Q: A tyrosine on a strand of Ribonuclease H lies within the site this antibody Fv is modelled to cover. How do the two proteins meet?

Target: MKQVDIFTDGACSGNPGPGGWGAVLRYGDKEKELFGGEAETTNNRMELMAAISSLNALKSPCEVNLYTDSKYVMDGISKWIFGWKKNGWKTADKKPVKNAELWQALEEARNRHQVTLHWVKGHAGHPENERADELARKGMEPFKRK

Starting Fv: VH: QVQLQESGPGLVKPSETLSLTCTVSGFSITKYYWHWVRQAPGKGLEWLGVIRTKGKTNYNTPFTSRLTISVDTSKNQFSLKLSSVTAADTAVYYCARSDFPYLGHWGQGTLVTVSS VL: EIVLTQSPDFQSVTPKEKVTITCRASQSVDVPLHWYQQKPDQSPKLLIKHANQLMSGIPSRFSGSGSGTDFTLTINSLEAEDAATYYCQQYDKSILTFGQGTKLEIK

Predicted structure:
Amino acid sequence: MKQVDIFTDGACSGNPGPGGWGAVLRYGDKEKELFGGEAETTNNRMELMAAISSLNALKSPCEVNLYTDSKYVMDGISKWIFGWKKNGWKTADKKPVKNAELWQALEEARNRHQVTLHWVKGHAGHPENERADELARKGMEPFKRK
Amino acid sequence: QVQLQESGPGLVKPSETLSLTCTVSGFSITKYYWHWVRQAPGKGLEWLGVIRTKGKTNYNTPFTSRLTISVDTSKNQFSLKLSSVTAADTAVYYCARSDFPYLGHWGQGTLVTVSS
Amino acid sequence: EIVLTQSPDFQSVTPKEKVTITCRASQSVDVPLHWYQQKPDQSPKLLIKHANQLMSGIPSRFSGSGSGTDFTLTINSLEAEDAATYYCQQYDKSILTFGQGTKLEIK
Repeated sequence: MKQVDIFTDGACSGNPGPGGWGAVLRYGDKEKELFGGEAETTNNRMELMAAISSLNALKSPCEVNLYTDSKYVMDGISKWIFGWKKNGWKTADKKPVKNAELWQALEEARNRHQVTLHWVKGHAGHPENERADELARKGMEPFKRK
Repeated sequence: QVQLQESGPGLVKPSETLSLTCTVSGFSITKYYWHWVRQAPGKGLEWLGVIRTKGKTNYNTPFTSRLTISVDTSKNQFSLKLSSVTAADTAVYYCARSDFPYLGHWGQGTLVTVSS
Repeated sequence: EIVLTQSPDFQSVTPKEKVTITCRASQSVDVPLHWYQQKPDQSPKLLIKHANQLMSGIPSRFSGSGSGTDFTLTINSLEAEDAATYYCQQYDKSILTFGQGTKLEIK
């Protein structure tokens, strides 16, 4: 099983507003860069999209170390998702879980691999996070208002 | 394959500047952070500092007044200058690439002796 | 600033013996520590990442464990080639810190 390191970041101009996501996939000495964007979104949605899209780019099952600076993504996968699945994707107030469709996509994507999430405090000064941030901003550019 | 090679004088006189260059092959220097680490004879590993391609550096505290790390993207190289050296600066000097959160690629190291 | 303290500093060991090396961080670390092996006259080599993930090509007799402040490297059946110095390492806010090292020698 291949070992892949994935570094993700999301960016948003406004909340809601134009947003982008970026990812760097590292496999040994090889790398792949991914990015995308949306016209009206939030930072949390772009952080989720970065994780989903990067995992879905893997063509076979991998052992993955996924790095995110999003506590939202980290807490969702490590804590909240268990309750959400049990309660049919509803909150305690019986309202739909916010971003439920992206959480479901992330769960499906990570289940195709062996994923360990690592939370790294935002912009901790490492190059892969810097590149993921640049990719997120590149992904956002076409959607910015002039 | 990423390879790192240190080069420079093996002997430096006290009070002079120690200068080393790390040549990177197999990968673009612009995409990673680059470190210098040294090891005095019989001692442990000592991190000196790190640089990225835009020239931003972070140095280990004891070295902030004497250490300069720089990058030359046209030659795919980065460099170390340590001013006002003493015998305490005698060490094997390693360059390394940051594969966050660890150093996954190392040069072979070069011994620099500070002696009259 | 985080200080990494290894134990022991030195150990004389016999082949086939189980060897345990510890690394204690002065503060809880968010990203688990990494372990390097350095043989005489060689550069350090990454052995274990994220406390317990063996690098490709590293023998299964090596294992790692720990979280928070206390981390352990274990060699379950020592071989002569494992005589080396072992370092733990962490990376926080562009500051890289090594433990002081643990030297293993063959009796």

A: Every structure and binding outcome here is computed, with nothing measured. HC and LC mark the antibody's heavy and light chains, and numbering is sequential along each chain.

That tyrosine, target Y67, touches HC F100 and hydrogen-bonds to LC H50. HC Y33 lies along target G125, H126 and P127, where a loop enters a helix. LC K49 forms a salt bridge with target D5.

Q: What does LC S94G do in CDR-L3?

A: This candidate is predicted to bind far more weakly than the start, which remains the current lead. The serine hydrogen-bonds to the backbone of target G125. Glycine lacks that hydroxyl and may loosen the loop, but the modelled arrangement is too uncertain to establish a cause.

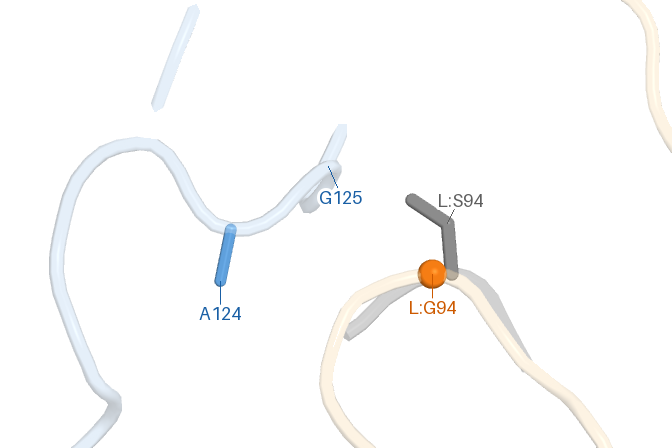
LC S94G beside target A124 and G125, with the old side chain gray, the new one orange and target residues blue. Each close-up shows one of several predicted models, with close polar atoms joined by dashes; the text follows the consensus of the predictions, so the two can differ.

Q: And HC R52T, in CDR-H2?

A: Predicted binding is about the same, so arginine stays. Threonine gives up the salt bridge to target E130, while HC D99 gains contact with target R26. The bridge may be dispensable, or its loss may be offset.

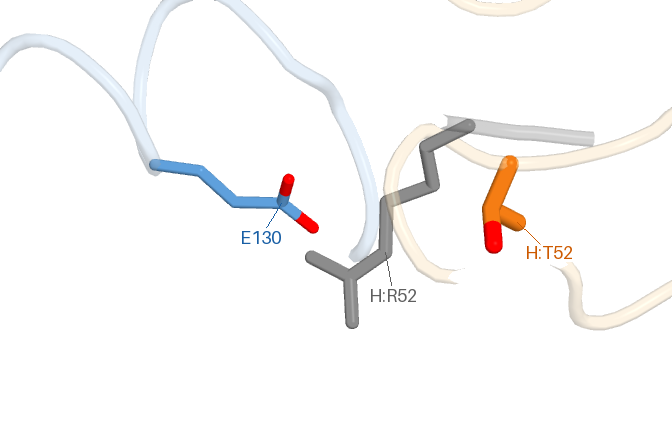
HC R52T with target E130.

Q: How does HC S98L fare in CDR-H3?

A: It is predicted to stabilize the complex greatly and becomes the current lead. Leucine, like serine, only grazes target P127 and E128. Elsewhere, LC Y91 gains a hydrogen bond to the target G125 backbone and HC D99 meets target R26, although HC Y33 stops resting against G125 and HC R97 nears the like charge of R26. The bulkier side chain may help by settling the surrounding loops.

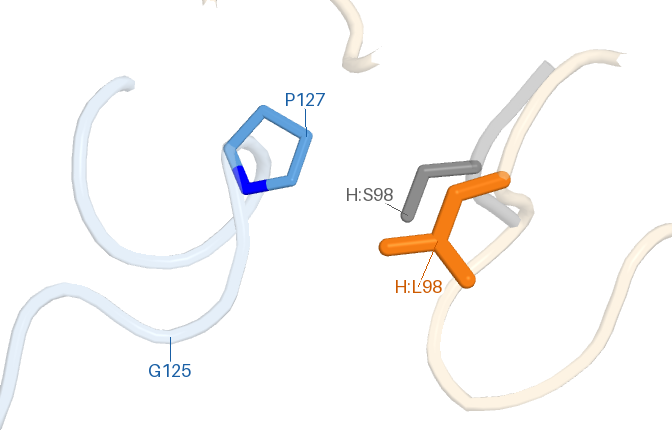
HC S98L with target G125 and P127.

Q: What about LC Q53N, in CDR-L2?

A: The candidate is predicted to bind more weakly than the current lead and is dropped. Glutamine hydrogen-bonds to target N65, whereas the shorter asparagine bonds to target Q3. HC Y33 regains contact with target G125, but these gains apparently do not replace glutamine's reach.

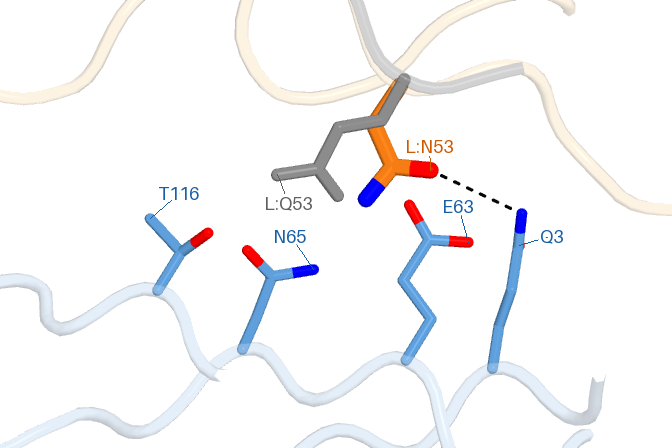
LC Q53N with target Q3, E63, N65 and T116.

Q: Does the neighbouring substitution LC L54K matter?

A: Predicted stability hardly changes, and leucine is kept. Either residue hydrogen-bonds to target Q3 through its backbone, which probably explains the tolerance. HC Y33 again picks up contact with target G125.

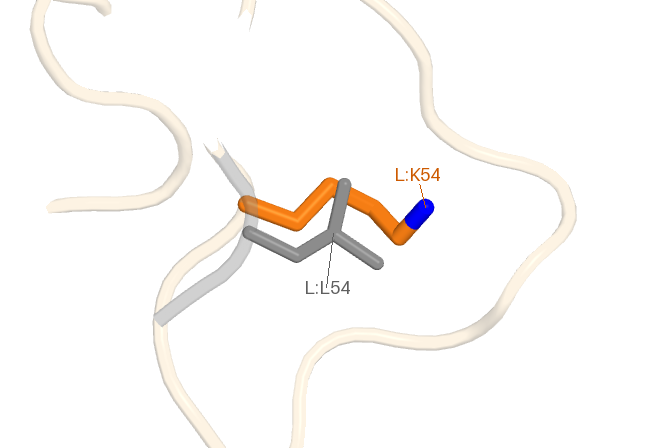
LC L54K, with no target residue close enough to draw.

Q: What happens with LC V31T, in CDR-L1?

A: It is predicted to bind more tightly and is carried forward alongside HC S98L. Neither valine nor threonine holds a steady target contact, so the effect looks indirect. HC Y33 trades contact with target H126 for contact with G125 and a hydrogen bond to its backbone. HC L98 settles against target P127, and HC R97 no longer crowds the positive charge of target R26.

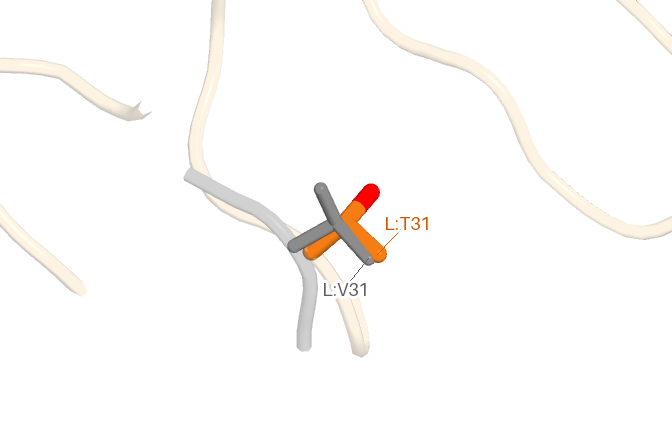
LC V31T, with no target residue near enough to show.

Q: How does LC Q53L compare?

A: Leucine is predicted to destabilize the complex, so glutamine stays. It only brushes target E63 and N65, and its side chain cannot hydrogen-bond. Together with the asparagine result, this suggests that the position needs both length and a polar tip.

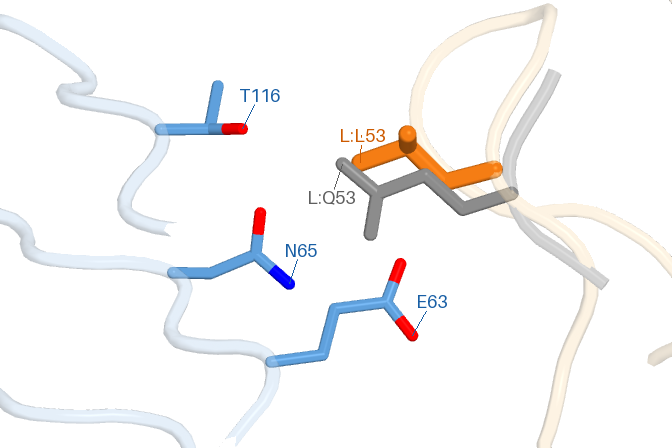
LC Q53L with target E63, N65 and T116.

Q: What comes of HC R97W, at the base of CDR-H3?

A: This candidate is predicted to bind much more weakly and is set aside. Arginine only skims target R26 and G28, and tryptophan skims R26. However, HC V2 loses its packing against target D29, HC F27 leaves target E31, and HC Y33 loses its bond to target G125, while LC Y91 gains target H126. The large ring plausibly displaces neighbouring parts of the heavy chain.

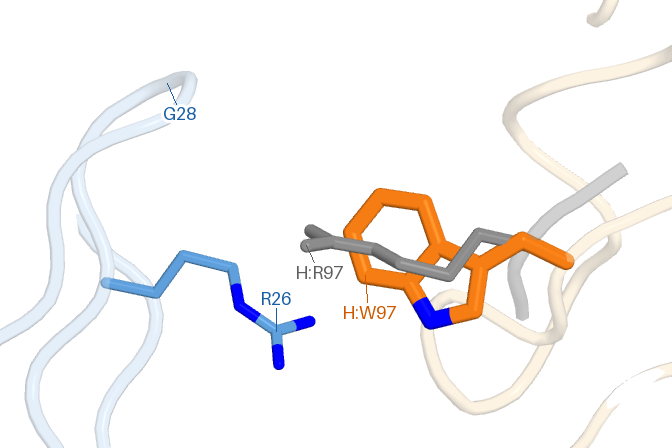
HC R97W with target R26 and G28.

Q: And LC Y91A, in CDR-L3?

A: Weaker binding is predicted, and the current lead stands. Tyrosine rests against target G125 and hydrogen-bonds to its backbone, while alanine seems too short to keep any steady contact. HC R97 also moves back toward the like charge of target R26.

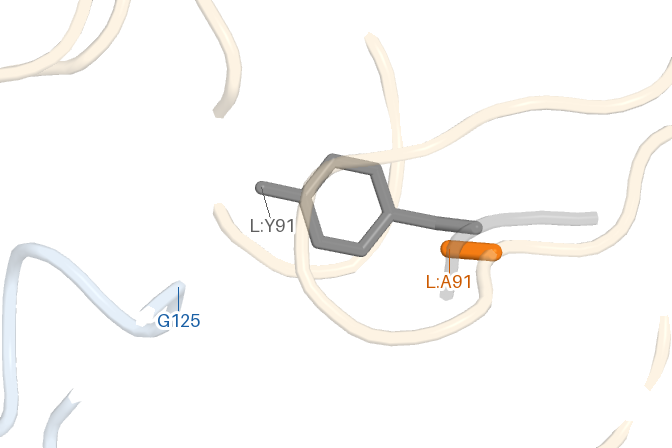
LC Y91A with target G125.

Q: What does LC L54S do?

A: It leaves predicted binding essentially unchanged and is not adopted. The backbone hydrogen bond to target Q3 persists with serine, as with leucine and lysine, so the side chain seems to matter little.

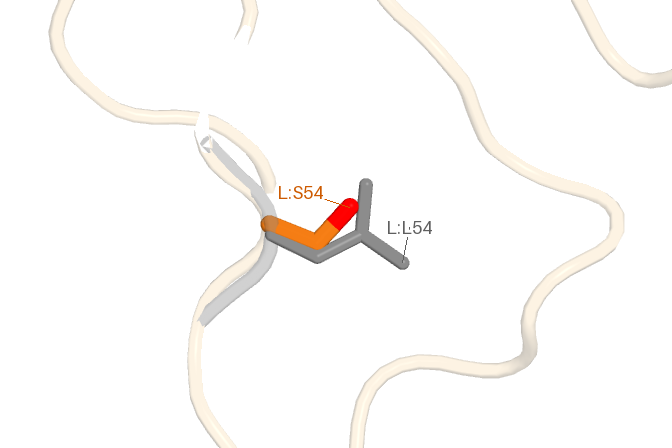
LC L54S, with no target residue within drawing range.

Q: How about LC P32Y, in CDR-L1?

A: The substitution is predicted to stabilize the complex and joins the current lead. Proline makes no lasting target contact, but tyrosine lies against target Y67 and hydrogen-bonds to the backbone of target W119. Its ring probably helps by extending the aromatic cluster around Y67.

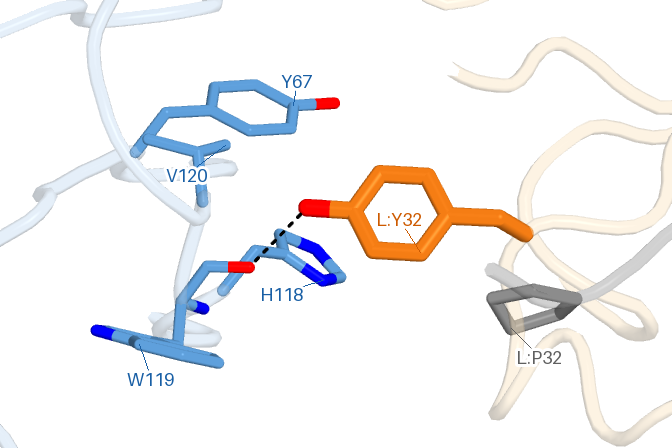
LC P32Y with target Y67, H118, W119 and V120.

Q: What is the effect of HC F100Y, in CDR-H3?

A: The candidate is predicted to bind about as tightly, so phenylalanine remains. Both rings nestle against target F7, Y67 and H126, and both backbones bond to target R26. Tyrosine adds a hydrogen bond to H126 but loses contact with target V120 and the backbone bond to target E128, apparently an even trade.

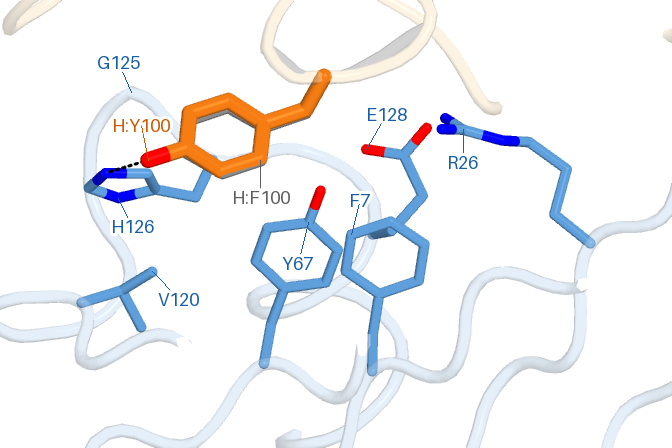
HC F100Y with target F7, R26, Y67, V120, H126 and E128.

Q: And HC D99E, beside it?

A: Little changes in predicted stability, and aspartate is retained. Either acid leans against target R26, which seems to accommodate both lengths. HC Y32 gains packing against target E31 without evident benefit.

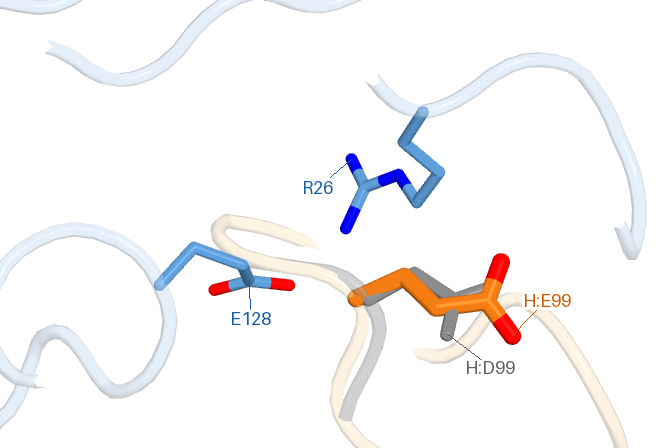
HC D99E with target R26 and E128.

Q: Where does LC Y32F land?

A: Level with the current lead in predicted binding, so tyrosine stays. Phenylalanine keeps target Y67 and adds H118, but loses the bond to W119. Heavy-chain contacts also shift: among the changes, HC T53 bonds to target E130 and HC Y33 loses its bond to target G125. The ring appears to matter more than the hydroxyl.

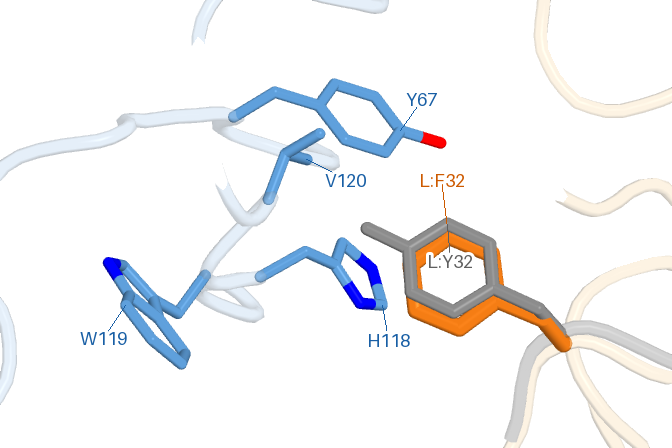
LC Y32F with target Y67, H118, W119 and V120.

Q: What about LC S94F?

A: It is predicted neither to stabilize nor to destabilize the complex appreciably, and serine is kept. In the current lead, serine only grazes target G125, whereas phenylalanine presses against it. HC Y33 gains target H126 but loses its bond to G125, and HC Y32 and L98 ease off target E128 and P127, respectively. These changes may cancel. The hydroxyl seems unnecessary in this background, so glycine's earlier result may reflect flexibility.

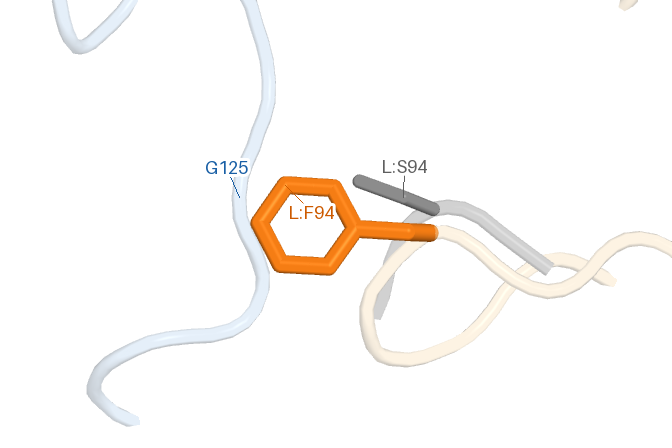
LC S94F with target G125.

Q: Which candidate is best overall?

A: The one combining HC S98L with LC V31T/P32Y. It is predicted to bind far more tightly than the start, with a confidently modelled interface.

Its sequence: VH: QVQLQESGPGLVKPSETLSLTCTVSGFSITKYYWHWVRQAPGKGLEWLGVIRTKGKTNYNTPFTSRLTISVDTSKNQFSLKLSSVTAADTAVYYCARLDFPYLGHWGQGTLVTVSS VL: EIVLTQSPDFQSVTPKEKVTITCRASQSVDTYLHWYQQKPDQSPKLLIKHANQLMSGIPSRFSGSGSGTDFTLTINSLEAEDAATYYCQQYDKSILTFGQGTKLEIK

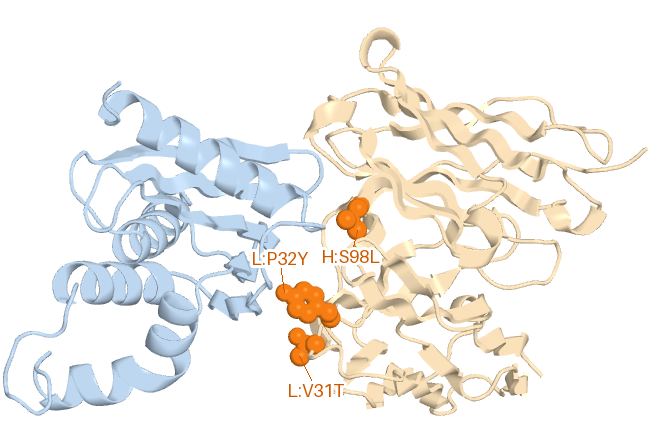
The whole final complex, with the target pale blue, the binder pale orange and the side chains of HC S98L and LC V31T/P32Y as orange spheres.

Q: What does this target want from a binder?

A: The predictions favor rings around target Y67, supplied by HC F100, LC H50 and LC Y32, with either phenylalanine or tyrosine serving at HC 100 and LC 32. Along the target's G125 loop, they favor tyrosines at HC 33 and LC 91, which combine close contact with hydrogen bonds to its backbone. Polar partners complete the modelled interface: LC Q53 reaches target N65, LC K49 and HC Y102 meet target D5, and HC H105 meets target D29.

Leucine at HC 98 and threonine at LC 31 are also favored, probably for how they position other residues. The predictions argue against tryptophan at HC 97, alanine at LC 91, a shorter or nonpolar side chain at LC 53 and, at least in the starting background, glycine at LC 94.